# A nanobody against a bacterial integron gene cassette protein

The starting design was a nanobody that met its target, a bacterial integron gene cassette protein, through two loops. CDR1 lay against the target helix bearing I14, L17 and E18. CDR3 gathered around target K10 and E11 and formed backbone hydrogen bonds with target I56.

Target sequence: MLRKGPYLKKEWCIQVLENALRSEPQEGNRYRFWGPIVELEGRILRVITLEDKVTIHNAFPDRGFKP

Starting design: DVQLVESGGGLVQAGGSLRVSCAASGRTLSLFAIGWFRQAPGKEREFVAAISWSSGSTYYADSVKGRFTISRDSAKNTVYLQMNSLKPEDTAVYYCAADVLIGGRVSRNPDDWLYWGQGTQVTVSS

The predicted pose of the binder on its target:
């Protein structure tokens, strides 16, 4: 369940976490992941997890992502 | 796609014990919590218990705390629900379900869960 943008889906977050192009720690003992979404023709979603790298905190599109 | 297959349901006397199992396959389980819901005739599905695959953290409905134990076997990709001190009100179809963890909590709302098994009947006689 995501509070971001119309039509964000849990399945997209799973795709990103399984197939991330990049990941890195961020403030608050969290991690951020970027990955393409097949159903959106490769658009990039940023998924933020807790420190365990699996519990989803937030997700939203990231048009500014550069690998 | 996570496929979930329940087994181990049956008929048991009140006060007895039963273990139901949920075999999971299809995707990386470490992203999921696996849990159990139950539905008695004429009632809505209600949350019973869940376990986070990666951390092993467990969650229980108040009605089953102290009587039911959820566990996992990583080698077999299987989740178990050990049900002790069973009561006639525990009679239900027990469904295995999988969902992702959001905000460090599992949802107790069945509508939030992504994948479901077909259910196994547990009947507790007086």
């Amino acid at each position: 369940m995501l509070r971001k943008g119309p039509y964000l889906k849990k399945e997209w977050c799973i795709q990103v976490l399984e197939n991330a192009l990049r990941s890195e720690p961020q403030e608050g003992n969290r991690y951020r992941f970027w990955g393409p979404i097949v159903e959106l023709e490769g658009r990039i979603l940023r998924v933020i997890t807790l420190e365990d790298k699996v519990t989803i905190h937030n997700a939203f599109p990231d048009r500014g992502f550069k690998p | 796609d996570v496929q979930l297959v329940e087994s181990g349901g049956g008929l048991v006397q009140a006060g007895g014990s039963l273990r139901v199992s949920c075999a999971a396959s299809g995707r990386t389980l470490s992203l999921f919590a696996i849990g159990w819901f139950r539905q008695a005739p004429g009632k809505e599905r209600e949350f019973v218990a869940a376990i986070s695959w990666s951390s092993g953290s467990t969650y229980y409905a108040d009605s089953v705390k102290g009587r039911f134990t959820i566990s996992r076997d990583s080698a077999k990709n299987t989740v178990y629900l050990q049900m002790n001190s069973l009561k006639p009100e525990d009679t239900a179809v027990y469904y295995c379900a999988a969902d992702v963890l959001i905000g460090g909590r599992v949802s107790r709302n069945p509508d939030d869960w992504l994948y479901w098994g077909q259910g196994t009947q547990v009947t507790v006689s007086s």

Residues are numbered sequentially along each chain, not by an antibody scheme, and all mutations were in the binder. However plausible, the structures and binding effects here were computed, not measured.

## D99E

In CDR3, D99 formed a salt bridge with target K10. Given D99E, the model expected greatly diminished binding. No reliable pose emerged. Glutamate keeps the charge but adds a carbon, so the site probably demanded a precisely placed carboxylate.

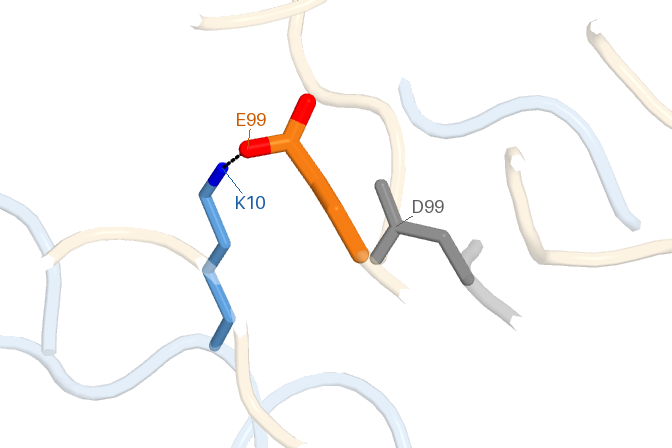
D99E beside target K10, with the old side chain gray, the new one orange and target residues blue. Only one of the repeated predictions is pictured each time, with dashes for its possible hydrogen bonds; the text goes by what most predictions agree on, which may be fewer bonds.

## I102N

I102, also in CDR3, rested against target M1 and K10. The I102N variant's predicted affinity decreased. The model could not place it confidently, perhaps because a polar amide replaced a hydrophobic contact.

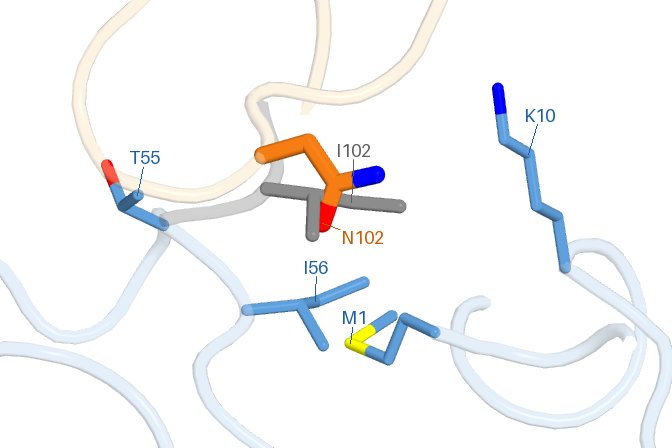
I102N with target M1, K10, T55 and I56.

## L101M

L101 leaned on target T55, while its backbone hydrogen-bonded to that of target I56. With L101M, the modeled binder appeared to bind about as tightly, and leucine stayed. Methionine kept both contacts, although binder L31 lost touch with target E18. A backbone bond can survive many side-chain changes, which may explain the tolerance.

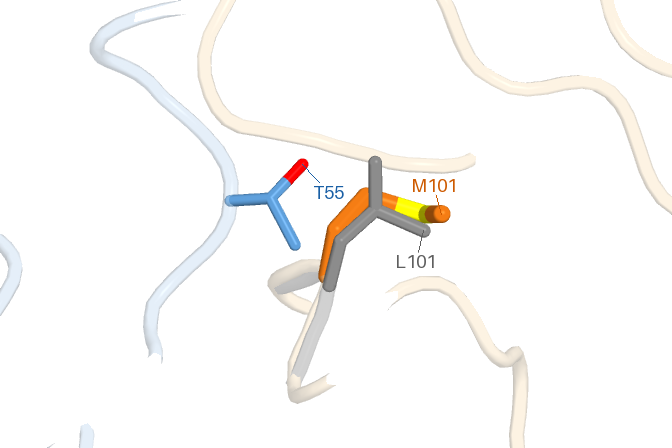
L101M next to target T55.

## D99L

This candidate put leucine in place of the aspartate paired with target K10. Our model suggested that D99L severely hindered recognition. Again there was no trustworthy pose. Together with D99E, this implied that both the charge and the short reach of aspartate mattered.

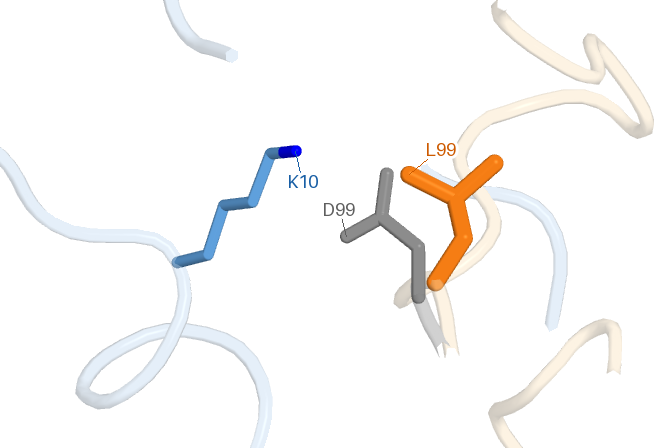
D99L, laid onto the earlier design's pose, with target K10.

## Y115R

Y115, at the end of CDR3, hydrogen-bonded to target E11. The modeled complex suggested that Y115R tightened binding, and this became the best design so far. Arginine formed a salt bridge with E11, a plausible source of the gain.

Other contacts shifted too. Binder R27 gave up its packing on target I14 and its salt bridge with target E18, instead lying against E18 and bonding to its backbone. Binder D1 also gained a backbone hydrogen bond with E18.

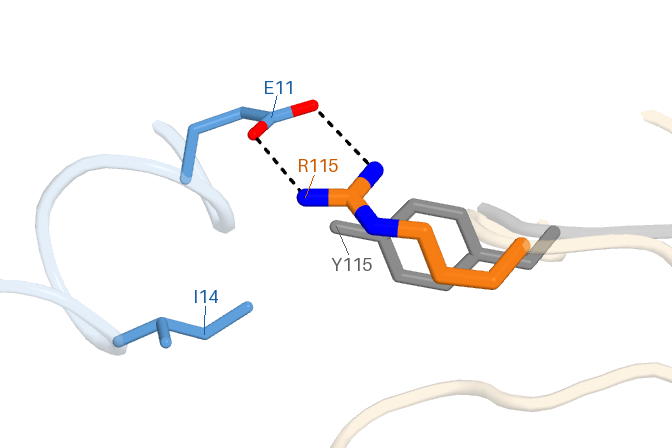
Y115R with target E11 and I14.

## F32W

In CDR1, F32 sat against target I14. When F32W was introduced into the best design so far, predicted binding weakened. Tryptophan still reached I14, but binder T28 lost contact with target E18. The larger ring may have nudged the loop away.

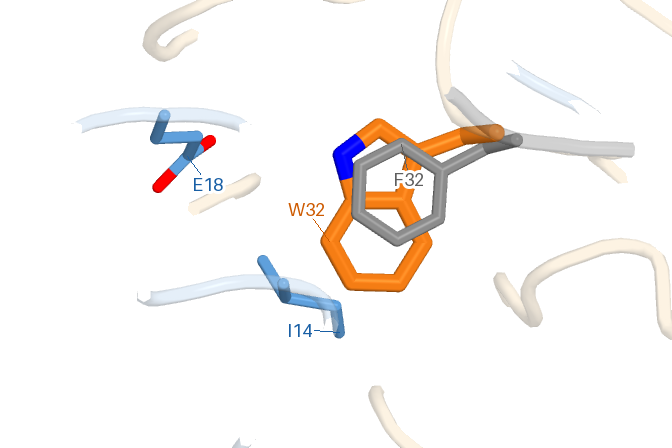
F32W with target I14 and E18.

## R27I

R27 in CDR1 lay along target E18 and hydrogen-bonded to its backbone and to target N19. Given R27I, the model expected diminished binding. Isoleucine made no lasting contact, and binder D1 lost its bond to E18. A short nonpolar side chain presumably could not replace arginine's reach and hydrogen-bond donors.

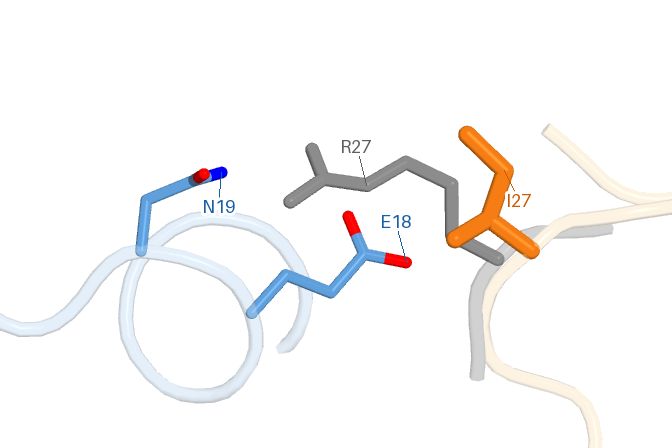
R27I with target E18 and N19.

## S54V

Binder S54, in CDR2, only grazed the target's V54. The S54V variant's predicted affinity was roughly maintained, and serine stayed. The new valine packed against the target valine, but this peripheral contact apparently added little.

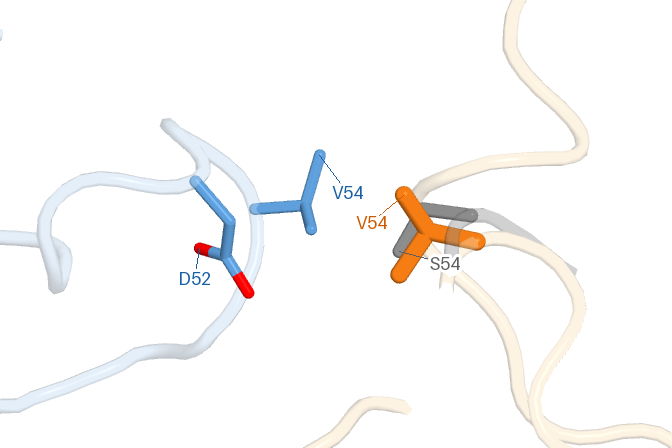
Binder S54V with target D52 and V54.

## L114E

L114 in CDR3 packed against target K10. With L114E, the modeled binder appeared to bind less tightly. Glutamate found no stable partner despite the nearby lysine, suggesting that this position favored nonpolar contact with lysine's hydrocarbon stem.

Binder R27 switched to salt bridges with target E11 and E18, and binder L31 reached target I14. Meanwhile, R27's packing and backbone bond at E18 disappeared, as did binder D1's bond there.

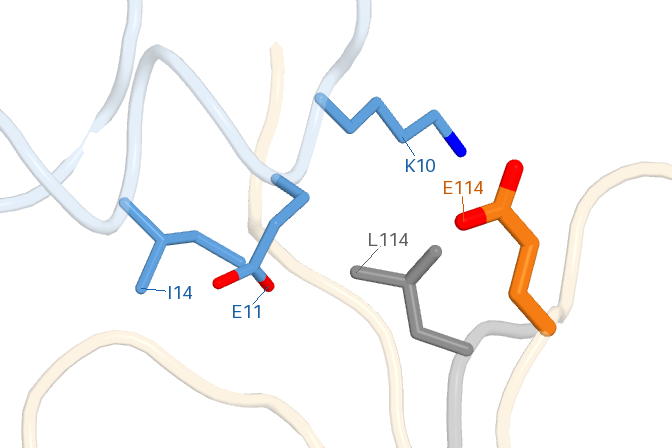
L114E with target K10, E11 and I14.

## R27D

This mutation reversed the charge of the arginine contacting target E18 and N19. Our model suggested that R27D hindered recognition. Aspartate held no consistent contact, binder L31 lost its packing on E18, and binder D1 sat close to E18's like charge. A short acid was probably ill suited to this acidic surface.

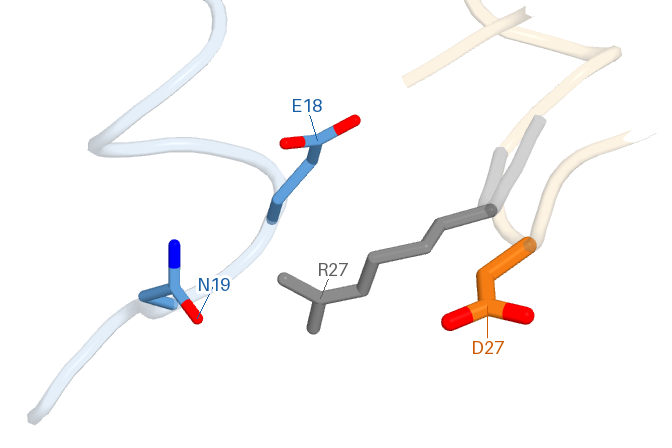
R27D with target E18 and N19.

## L101K

Lysine replaced the leucine that touched target T55 and shared a backbone bond with target I56. The modeled complex suggested that L101K tightened binding, and it joined Y115R in the best design so far. The contacts were unchanged and did not explain the gain. Since neutral methionine had made little difference, longer-range attraction to target D52 was one possibility.

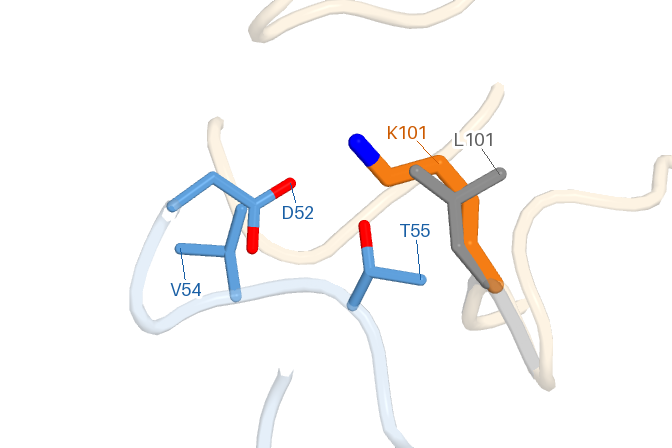
L101K with target D52, V54 and T55.

## G103D

G103 in CDR3 contributed only a backbone hydrogen bond to target I56. When G103D was introduced, predicted binding improved, and the mutation was carried forward. Aspartate preserved that bond while packing against and hydrogen-bonding to target H57. Binder L114 also gained contact with target E11. The benefit likely came from reaching a polar partner that glycine had left unused.

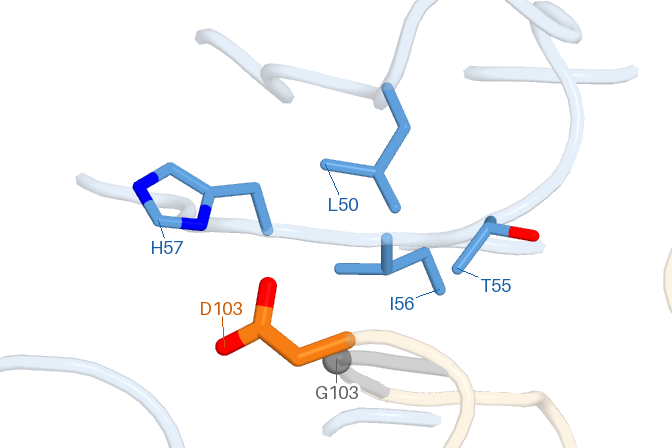
G103D with target L50, T55, I56 and H57.

## R27Y

Tyrosine replaced the arginine bonded to target N19 and the backbone of target E18. Given R27Y, the model expected diminished binding. The ring packed on E18 but made neither hydrogen bond. Binder I102 gained contact with target L2, while binder D1 and L114 lost target I14 and E11, respectively. As with isoleucine and aspartate, the missing hydrogen bonds were a likely cause.

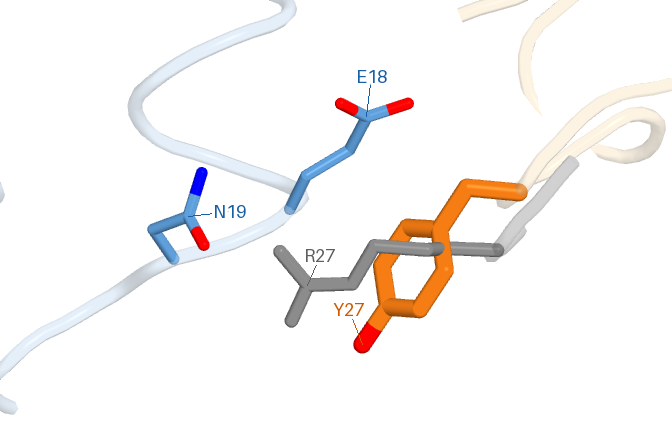
R27Y with target E18 and N19.

## I102D

By this point, I102 nestled against target M1 and I56. The I102D variant's predicted affinity fell sharply. Aspartate kept the I56 contact but lost M1. Like asparagine, it probably suited these hydrophobic neighbors poorly, with the added cost of partly burying a charge.

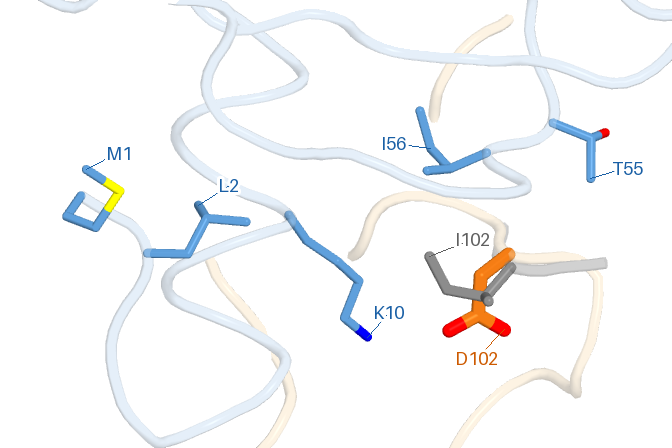
I102D with target M1, L2, K10, T55 and I56.

## S54I

Binder S54 now brushed target D52 and V54. With S54I, the modeled binder appeared to bind less tightly. Isoleucine packed on target V54, but binder D1 lost target I14 and binder L114 lost target E11. Valine had been tolerated in an earlier design, so the extra bulk may have shifted the pose.

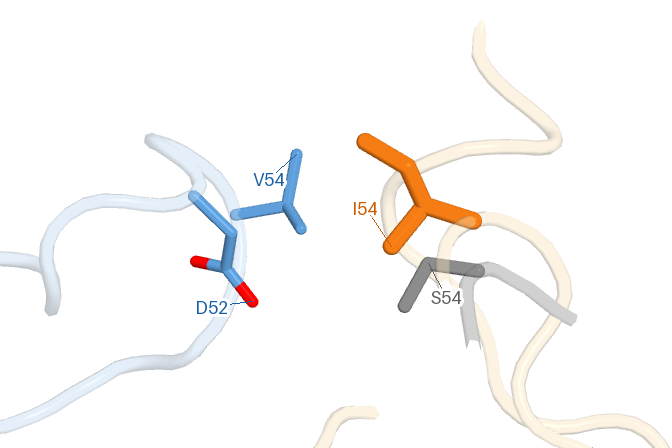
Binder S54I with target D52 and V54.

## S30P

S30 in CDR1 made only glancing contact with target V54. Our model suggested that S30P greatly hindered recognition. No dependable pose was found. Proline restricts the backbone and lacks an amide hydrogen, so it may have distorted the loop carrying binder R27, L31 and F32.

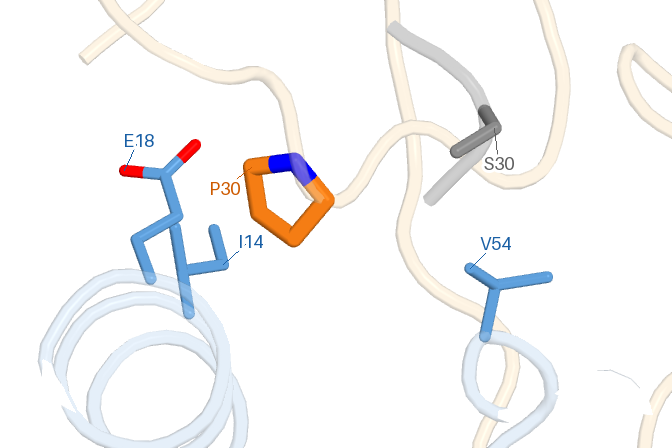
S30P, laid onto the earlier design's pose, with target I14, E18 and V54.

## The final design

The best design overall was Y115R+L101K+G103D, predicted to bind far better than the start, with moderate confidence in its interface.

Final sequence: DVQLVESGGGLVQAGGSLRVSCAASGRTLSLFAIGWFRQAPGKEREFVAAISWSSGSTYYADSVKGRFTISRDSAKNTVYLQMNSLKPEDTAVYYCAADVKIDGRVSRNPDDWLRWGQGTQVTVSS

Neither R115's salt bridge nor K101's packing on target T55 appeared among the final contacts, so explanations resting on individual contacts remained tentative.

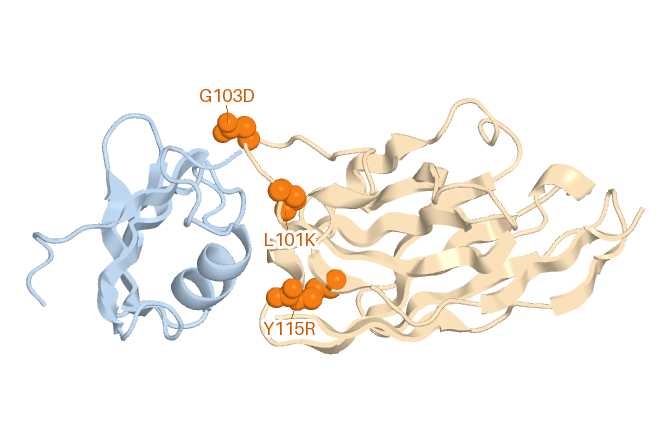
The final complex, with the target pale blue, the binder pale orange and the side chains that differ from the start as orange spheres.

## What this target wants from a binder

Around target K10, the predictions favored aspartate at binder position 99 for the salt bridge, with nonpolar V100 and L114 alongside. Binder positions 101 to 103 tied CDR3 to target I56 through backbone bonds and packing. The preferred side chains were lysine at 101, hydrophobic isoleucine at 102 against target M1 and I56, and aspartate at 103 facing target H57.

Along the target helix, the predictions favored arginine at binder position 115, near target E11, and at 27, bonding to target E18 and N19. Binder L31 and F32 supplied hydrophobic packing, with phenylalanine preferred to tryptophan.

They argued against lengthening or neutralizing binder D99, replacing R27, or placing polar residues at 102, an acid at 114 or proline at 30. Extra hydrophobic bulk at binder position 54 brought no predicted benefit.